# Fitting a nanobody to a helical site on a Cytophaga DUF721 protein

A surface that mixes oily side chains with charges of both signs poses a chemical problem: a binder must cover the former while leaving the latter in contact with water or suitable partners. The target here, a DUF721 domain-containing protein from Cytophaga, has such a site, formed mostly by helices. The binder is a nanobody, numbered sequentially rather than by an antibody scheme. All structures and outcomes come from computation, and no affinity has been measured.

Target sequence: MYNKPERDFKRKKDSLSIGDAIENWMDQLRVRGKYKETYIIQNWEKIMGTPIAKRTTNLYIRNKKLYIHLSSAPLKHELNQSKHKVVELLNKASGDKVLEDVIFL

Starting nanobody: QVQLVESGGGLVQAGGSLRLSCAASGRTSSVEAMGWFRQAPGKEREIVGAIRRDDSPPYYADSVRGRVTISRDYAQNTVYLQMNSLKPEDTAVYYCAASIFSGDFAIRNENMYLYWGQGTQVTVSS

Modelled complex:
Amino acid sequence: MYNKPERDFKRKKDSLSIGDAIENWMDQLRVRGKYKETYIIQNWEKIMGTPIAKRTTNLYIRNKKLYIHLSSAPLKHELNQSKHKVVELLNKASGDKVLEDVIFL
Amino acid sequence: QVQLVESGGGLVQAGGSLRLSCAASGRTSSVEAMGWFRQAPGKEREIVGAIRRDDSPPYYADSVRGRVTISRDYAQNTVYLQMNSLKPEDTAVYYCAASIFSGDFAIRNENMYLYWGQGTQVTVSS
């Protein structure tokens, strides 16, 4: 396994350690995920349609879960019964699997 | 909750016209879009077109563009599919479907449609 073979500030054409490469790759995935999360929030009405968007009072993502506050109890109930379809729709619209779940409040 | 019943299918000669109807009943107040789909034998089901509750123009698939018109009658909770210049490749079972989602990605995706009719057969002979 890699043992820090080169530590100085020389910029490399040298290899990174395996630990450094894994960490860098995870950072890139994290940034990509945040960009796609922003896309979902910025395009909420386009993705879900005006009727749902007009009844959405708050919308935010934490830990890959989208929290959706709704002003309509009947709509909340119906969307809860279809939450897997909502997750599928949102991930497809963003082009990536950014969400693991949706929570209707 | 929502029941959909298609009618108007049948046998028609190539070049002819046919109008399909989809009557919706039950708890229809949450329905924001209605779609027409078709499935030919041995093929995957595909969208024909969709209409939203608002006054947005209907969506039509490229394979039928210019030959079909989707319209609705709110008094009867009915959506129509007018098909003209029919071709043998239009032969399929036609399904009406309803969705609570009206976004552009949703109305084209059959997985977003919550309620489905039984289908009506359309056969176009050459």

At the start, the binder's CDR3 loop makes most of the contacts, including those of Ile100 and Phe101 with the target's Leu79. From CDR1, Ser30 hydrogen-bonds to target Glu78 and Glu32 rests against target Pro51. Each trial edits the best design so far and is compared with it.

## Trial 1

Problem: Is changing glycine 103 to glutamine, in CDR3, predicted to help or hurt?

Solution: It hurts. The glycine grazes the target from Lys46 to Gly49, whereas the variant cannot be placed reliably. There may be too little room for a long side chain. The glycine stays.

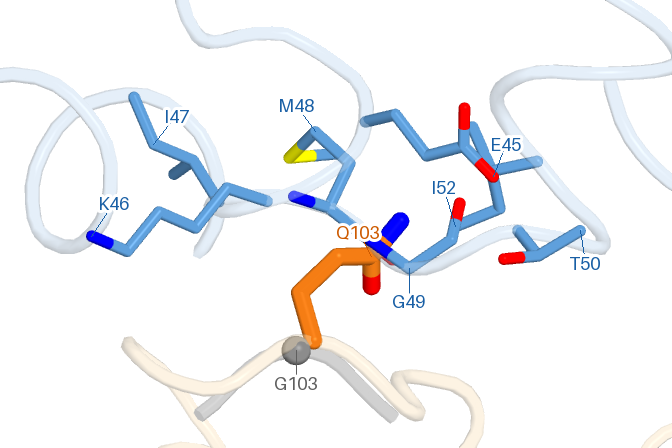
Glycine 103 to glutamine, overlaid on the earlier pose near target Lys46 to Gly49, with the old side chain gray, the new one orange and target residues blue. These views use one predicted model apiece and draw its polar contacts as dashes; the discussion ignores those that don't recur across predictions.

## Trial 2

Problem: What does changing methionine 112 to phenylalanine, in CDR3, do to predicted affinity?

Solution: It lowers it sharply. The methionine lies against target Lys85, Glu88 and Leu89, but the variant's binding position is uncertain. A rigid ring may fit poorly where a flexible chain can settle. The edit is dropped.

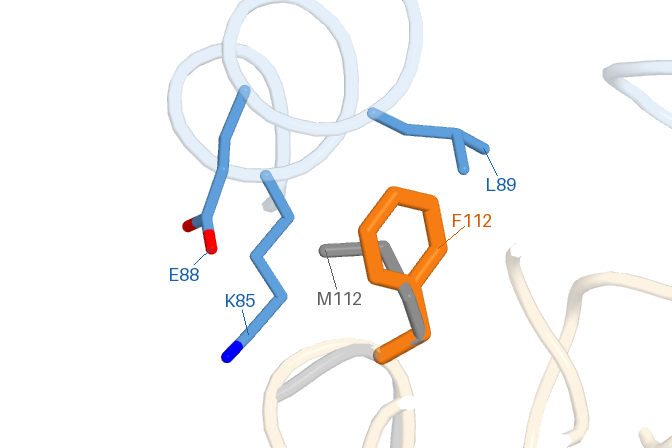
Methionine 112 to phenylalanine, overlaid on the earlier pose near target Lys85, Glu88 and Leu89.

## Trial 3

Problem: Should changing asparagine 109 to aspartate, in CDR3, be avoided?

Solution: No, it greatly boosts predicted binding. The asparagine only brushes target Glu88 and Lys92, while the similarly sized aspartate forms a salt bridge with Lys92. That attraction apparently outweighs the nearby negative charge of Glu88 and the lost contact between binder Met112 and target Lys85. This becomes the best design so far.

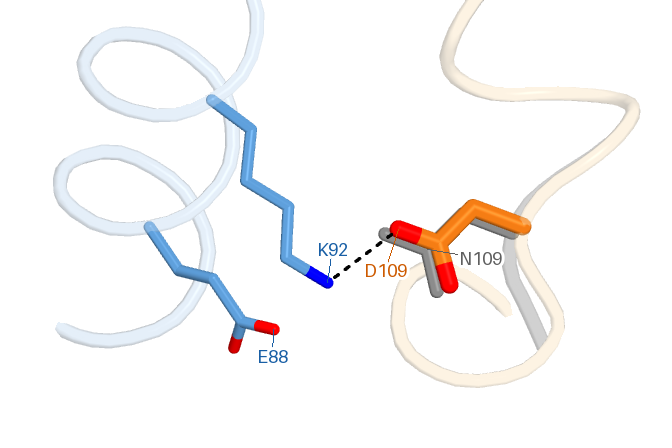
Asparagine 109 to aspartate, with target Glu88 and Lys92.

## Trial 4

Problem: Is weaker binding expected after changing serine 102 to alanine, aspartate 109 to asparagine and tyrosine 115 to tryptophan, all in CDR3?

Solution: Yes, weaker binding is predicted. Position 102 skims the target around Gly49 either way. Asn109 gives up the salt bridge to target Lys92, and Trp115 lacks the tyrosine's hydrogen bond to target Glu78. Undoing the previous gain probably contributes, but the edits are not separated here. None is kept.

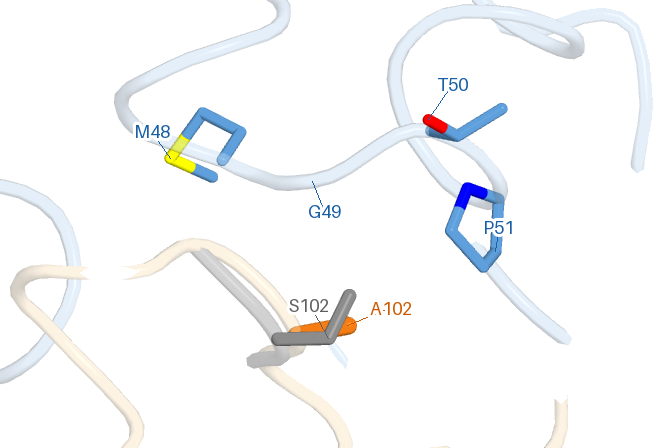
Serine 102 to alanine, with target Met48, Gly49, Thr50 and Pro51.

## Trial 5

Problem: What is the verdict on changing asparagine 111 to leucine, in CDR3?

Solution: Unfavourable, with much weaker predicted binding. The backbone hydrogen bond to target Lys85 survives, but leucine can only lean against target Glu88, where asparagine makes a hydrogen bond. Binder Phe101 also loses touch with target Leu89. Covering a carboxylate without offering it a partner is probably costly. The asparagine stays.

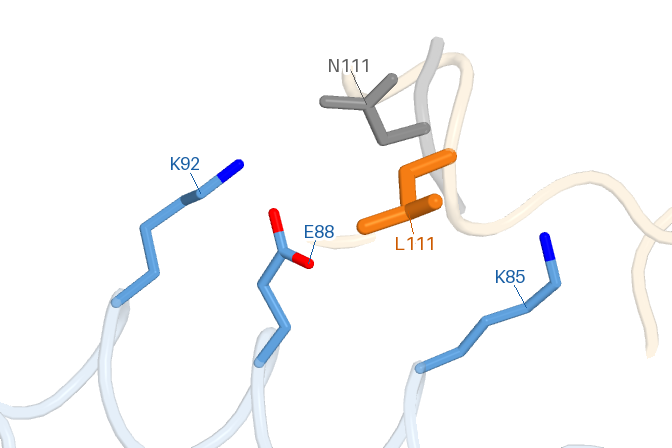
Asparagine 111 to leucine, with target Lys85, Glu88 and Lys92.

## Trial 6

Problem: Does changing aspartate 109 to arginine help or hurt predicted binding?

Solution: It hurts badly. Arginine still touches target Lys92, but a salt bridge gives way to two neighbouring positive charges. The hydrogen bond from binder Tyr115 to target Glu78 also disappears. Negative, neutral and positive side chains together suggest that pairing with Lys92 is what counts here. The aspartate stays.

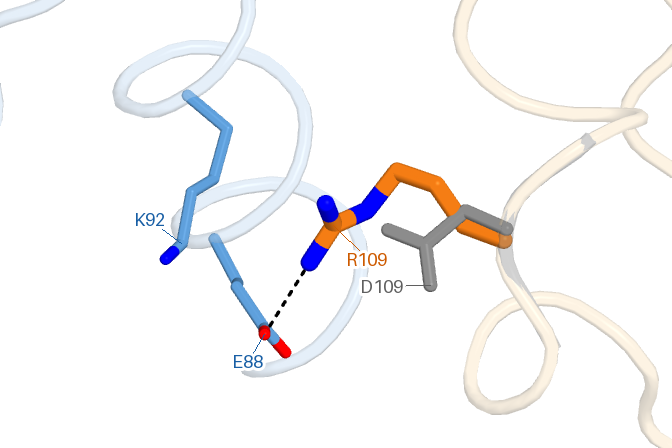
Aspartate 109 to arginine, with target Glu88 and Lys92.

## Trial 7

Problem: How does changing asparagine 111 to valine affect predicted affinity?

Solution: It lowers it greatly. The asparagine bonds to target Lys85 and Glu88, while the variant yields no trustworthy arrangement to inspect. Valine is smaller than leucine and also fails, which points to lost polarity more than excess bulk. The edit is discarded.

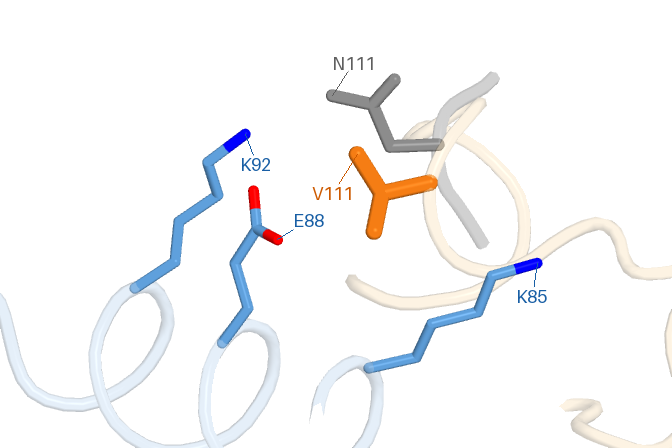
Asparagine 111 to valine, with target Lys85, Glu88 and Lys92.

## Trial 8

Problem: Should one avoid changing serine 30 to arginine in CDR1, together with phenylalanine 101 to isoleucine and tyrosine 115 to arginine in CDR3?

Solution: Not necessarily; the set is predicted to be about neutral. Arg30 replaces a hydrogen bond to target Glu78 with a salt bridge and reaches target Pro74. Ile101 keeps target Met48, Ile52 and Leu79 but loses Val86 and Leu89, and Arg115 no longer holds Glu78. Binder Asp104 gains a backbone bond to target Lys46. Gains and losses may cancel, and the set is not adopted.

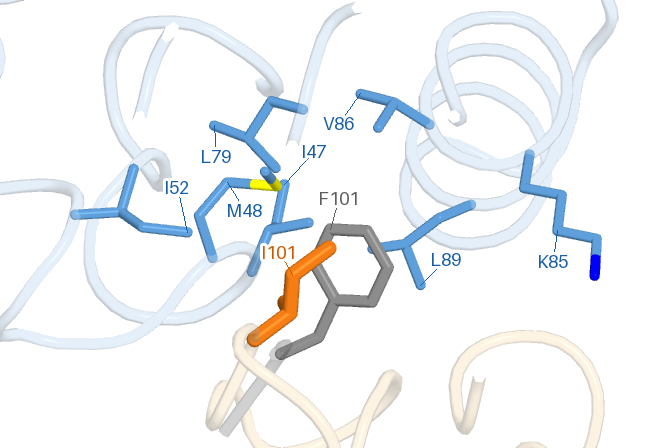
Phenylalanine 101 to isoleucine, with target Met48, Ile52, Leu79, Val86 and Leu89.

## Trial 9

Problem: Would one expect changing asparagine 111 to isoleucine to weaken binding?

Solution: Yes, far weaker binding is expected. Like leucine, isoleucine preserves the backbone bond to target Lys85 and sits against target Glu88 without bonding to it. Hydrocarbon side chains of different shapes all fare poorly, strengthening the case for a polar group. The edit is dropped.

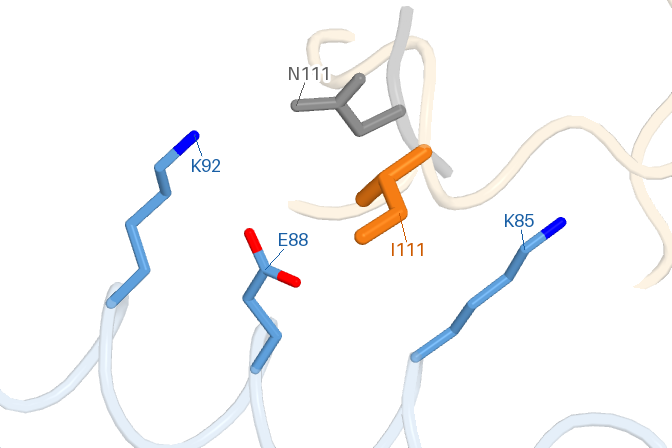
Asparagine 111 to isoleucine, with target Lys85, Glu88 and Lys92.

## Trial 10

Problem: What is the verdict on changing glutamate 32 to histidine in CDR1, with glycine 103 to tyrosine and leucine 114 to tyrosine in CDR3?

Solution: Unfavourable: predicted binding falls steeply. Beforehand, Glu32 meets target Pro51, Gly103 lies near target Ile47, and Leu114 rests on target Lys85. Afterwards the complex is too uncertain to read. Crowding at 103 would agree with the glutamine result, but any of the new rings could be responsible. None is kept.

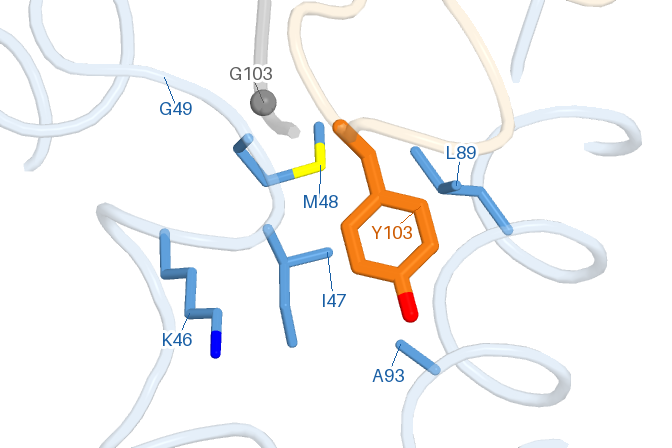
Glycine 103 to tyrosine, with target Lys46 to Gly49, Leu89 and Ala93.

## Trial 11

Problem: Is changing methionine 112 to leucine predicted to help or hurt?

Solution: It hurts considerably. The methionine now contacts target Glu88 and Leu89. Leucine keeps Leu89 but trades Glu88 for Lys85, and binder Phe101 also loses its contact with Leu89. Since phenylalanine fares badly too, methionine's slender, unbranched shape seems to matter beyond its oiliness. It stays.

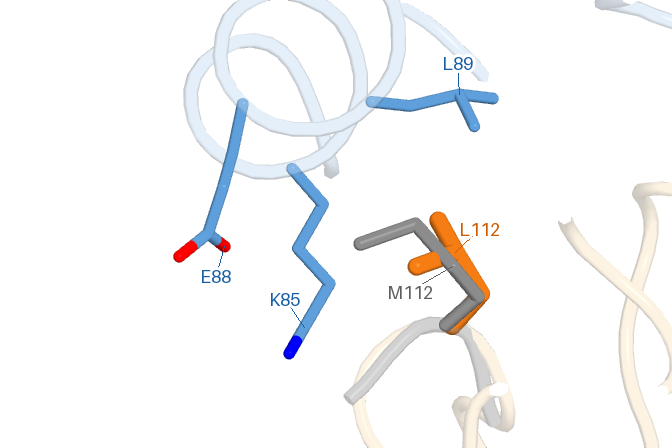
Methionine 112 to leucine, with target Lys85, Glu88 and Leu89.

## Trial 12

Problem: What does changing asparagine 111 to serine do to predicted affinity?

Solution: It raises it. Serine retains the backbone bond to target Lys85 and the hydrogen bond to Glu88, and adds one to Lys92. A hydroxyl can both donate and accept, which plausibly suits these opposite charges. Elsewhere, binder Asp104 gains a backbone bond to target Lys46, while binder Phe101 loses target Ile52 and Leu79. This becomes the best design so far.

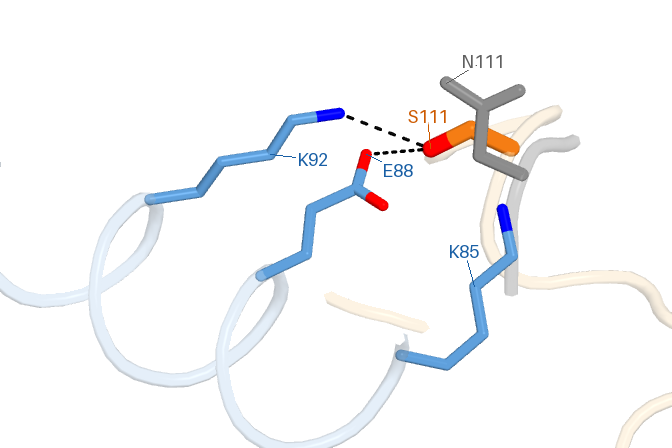
Asparagine 111 to serine, with target Lys85, Glu88 and Lys92.

## Trial 13

Problem: Should changing serine 29 to phenylalanine, in CDR1, be avoided?

Solution: Not necessarily; predicted binding is about the same. Neither side chain makes lasting contact with the target, which may explain the indifference, although binder Phe101 regains target Ile52. The edit is not carried forward.

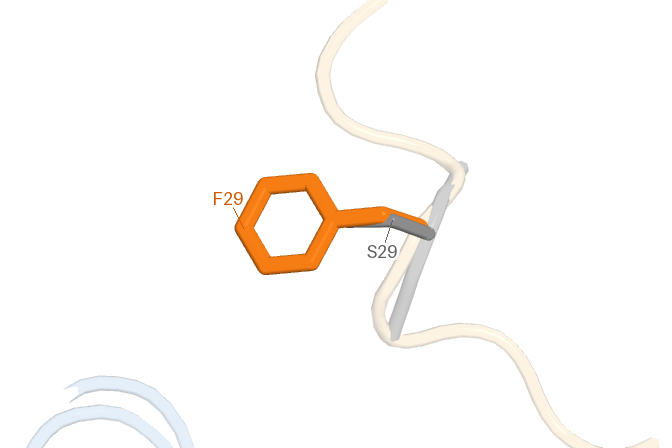
Serine 29 to phenylalanine, with no target residue near enough to be drawn.

## Trial 14

Problem: Is weaker binding expected after changing serine 29 to phenylalanine in CDR1, with glycine 103 to serine and tyrosine 113 to glutamine in CDR3?

Solution: No, better binding is predicted. Phe29 now rests on target Pro74. Ser103 nestles against target Ile47 and hydrogen-bonds to its backbone, perhaps fitting where larger residues do not. Gln113 just reaches target Lys85, where the tyrosine had no stable contact. Binder Ile100 gains target Leu75 and Phe101 recovers Ile52 and Leu79, though binder Asp104 loses its backbone bond. Phe29 alone is neutral and the other edits are untested singly, so credit belongs to the set, which becomes the best design so far.

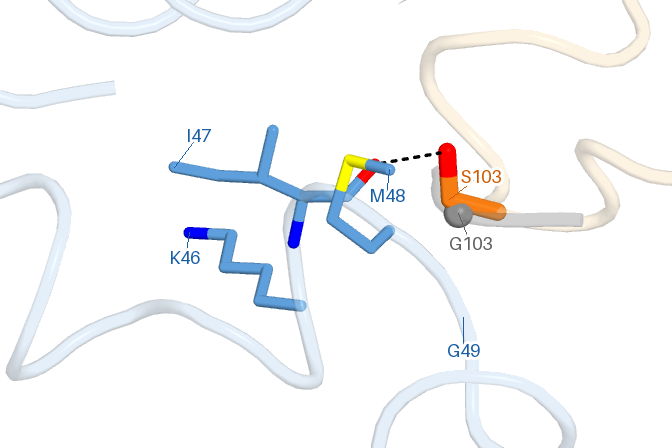
Glycine 103 to serine, with target Lys46, Ile47, Met48 and Gly49.

## Trial 15

Problem: What is the verdict on changing isoleucine 100 to arginine, in CDR3?

Solution: Unfavourable, with much weaker predicted binding. The isoleucine sits against target Leu75 and Leu79. Arginine keeps Leu75, reaches Ile52 and forms a salt bridge with Glu78, but loses Leu79. Binder Tyr115 loses its bond to Glu78, and binder Phe29 leaves target Pro74. The new ion pair apparently cannot repay this disruption. The isoleucine stays.

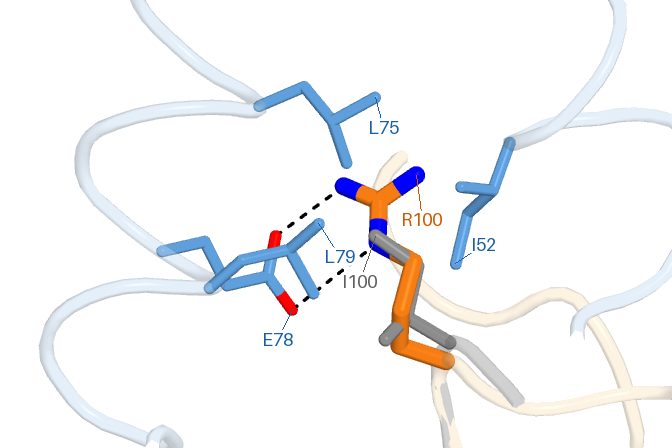
Isoleucine 100 to arginine, with target Ile52, Leu75, Glu78 and Leu79.

## Trial 16

Problem: Does changing phenylalanine 105 to aspartate, in CDR3, help or hurt predicted binding?

Solution: Neither. The ring lies against target Leu89, Lys92 and Ala93, whereas aspartate makes no persistent contact. The contacts do not explain why this loss costs so little. The phenylalanine is retained.

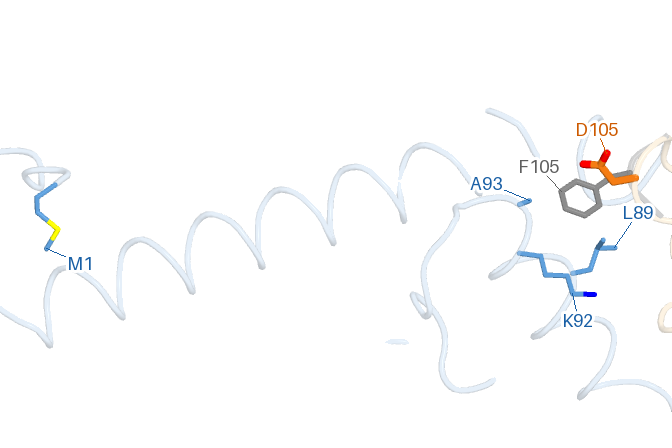
Phenylalanine 105 to aspartate, with target Met1, Leu89, Lys92 and Ala93.

## What this target wants from a binder

The best design overall comes from trial 14. It carries Phe29, Ser103, Asp109, Ser111 and Gln113, has a confidently modelled interface, and is predicted to bind far better than the start.

Final nanobody: QVQLVESGGGLVQAGGSLRLSCAASGRTFSVEAMGWFRQAPGKEREIVGAIRRDDSPPYYADSVRGRVTISRDYAQNTVYLQMNSLKPEDTAVYYCAASIFSSDFAIRDESMQLYWGQGTQVTVSS

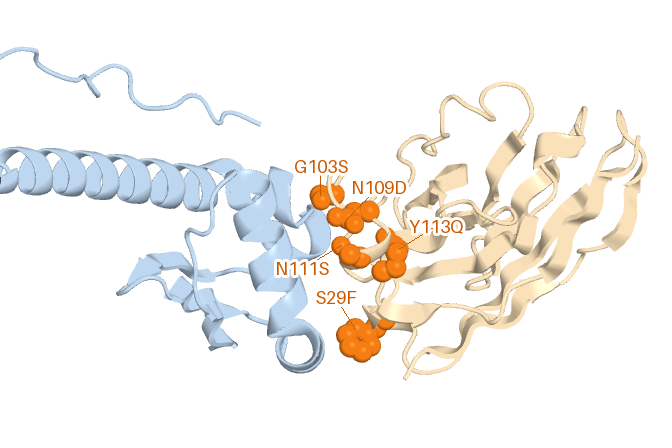
The final complex, with the target pale blue, the binder pale orange and the side chains that differ from the start as orange spheres.

The predictions favor a hydrophobic centre, with binder Ile100 on target Leu75 and Leu79, and binder Phe101 spanning target Met48, Ile52, Leu79, Val86 and Leu89. Flexible binder Met112 is preferred beside target Glu88 and Leu89.

At the charged edge, they favor an acidic side chain at binder position 109 to pair with target Lys92, and a small polar one at 111 to bond with Glu88 and Lys92. Binder position 103 seems to need a small residue, with serine supported only in combination. Binder Tyr115 supplies a hydrogen bond to target Glu78, while Phe105 appears replaceable despite its contacts.

In the binder, the predictions argue against arginine at 100 or 109, hydrocarbon side chains at 111, leucine or phenylalanine at 112, and probably anything bulky at 103.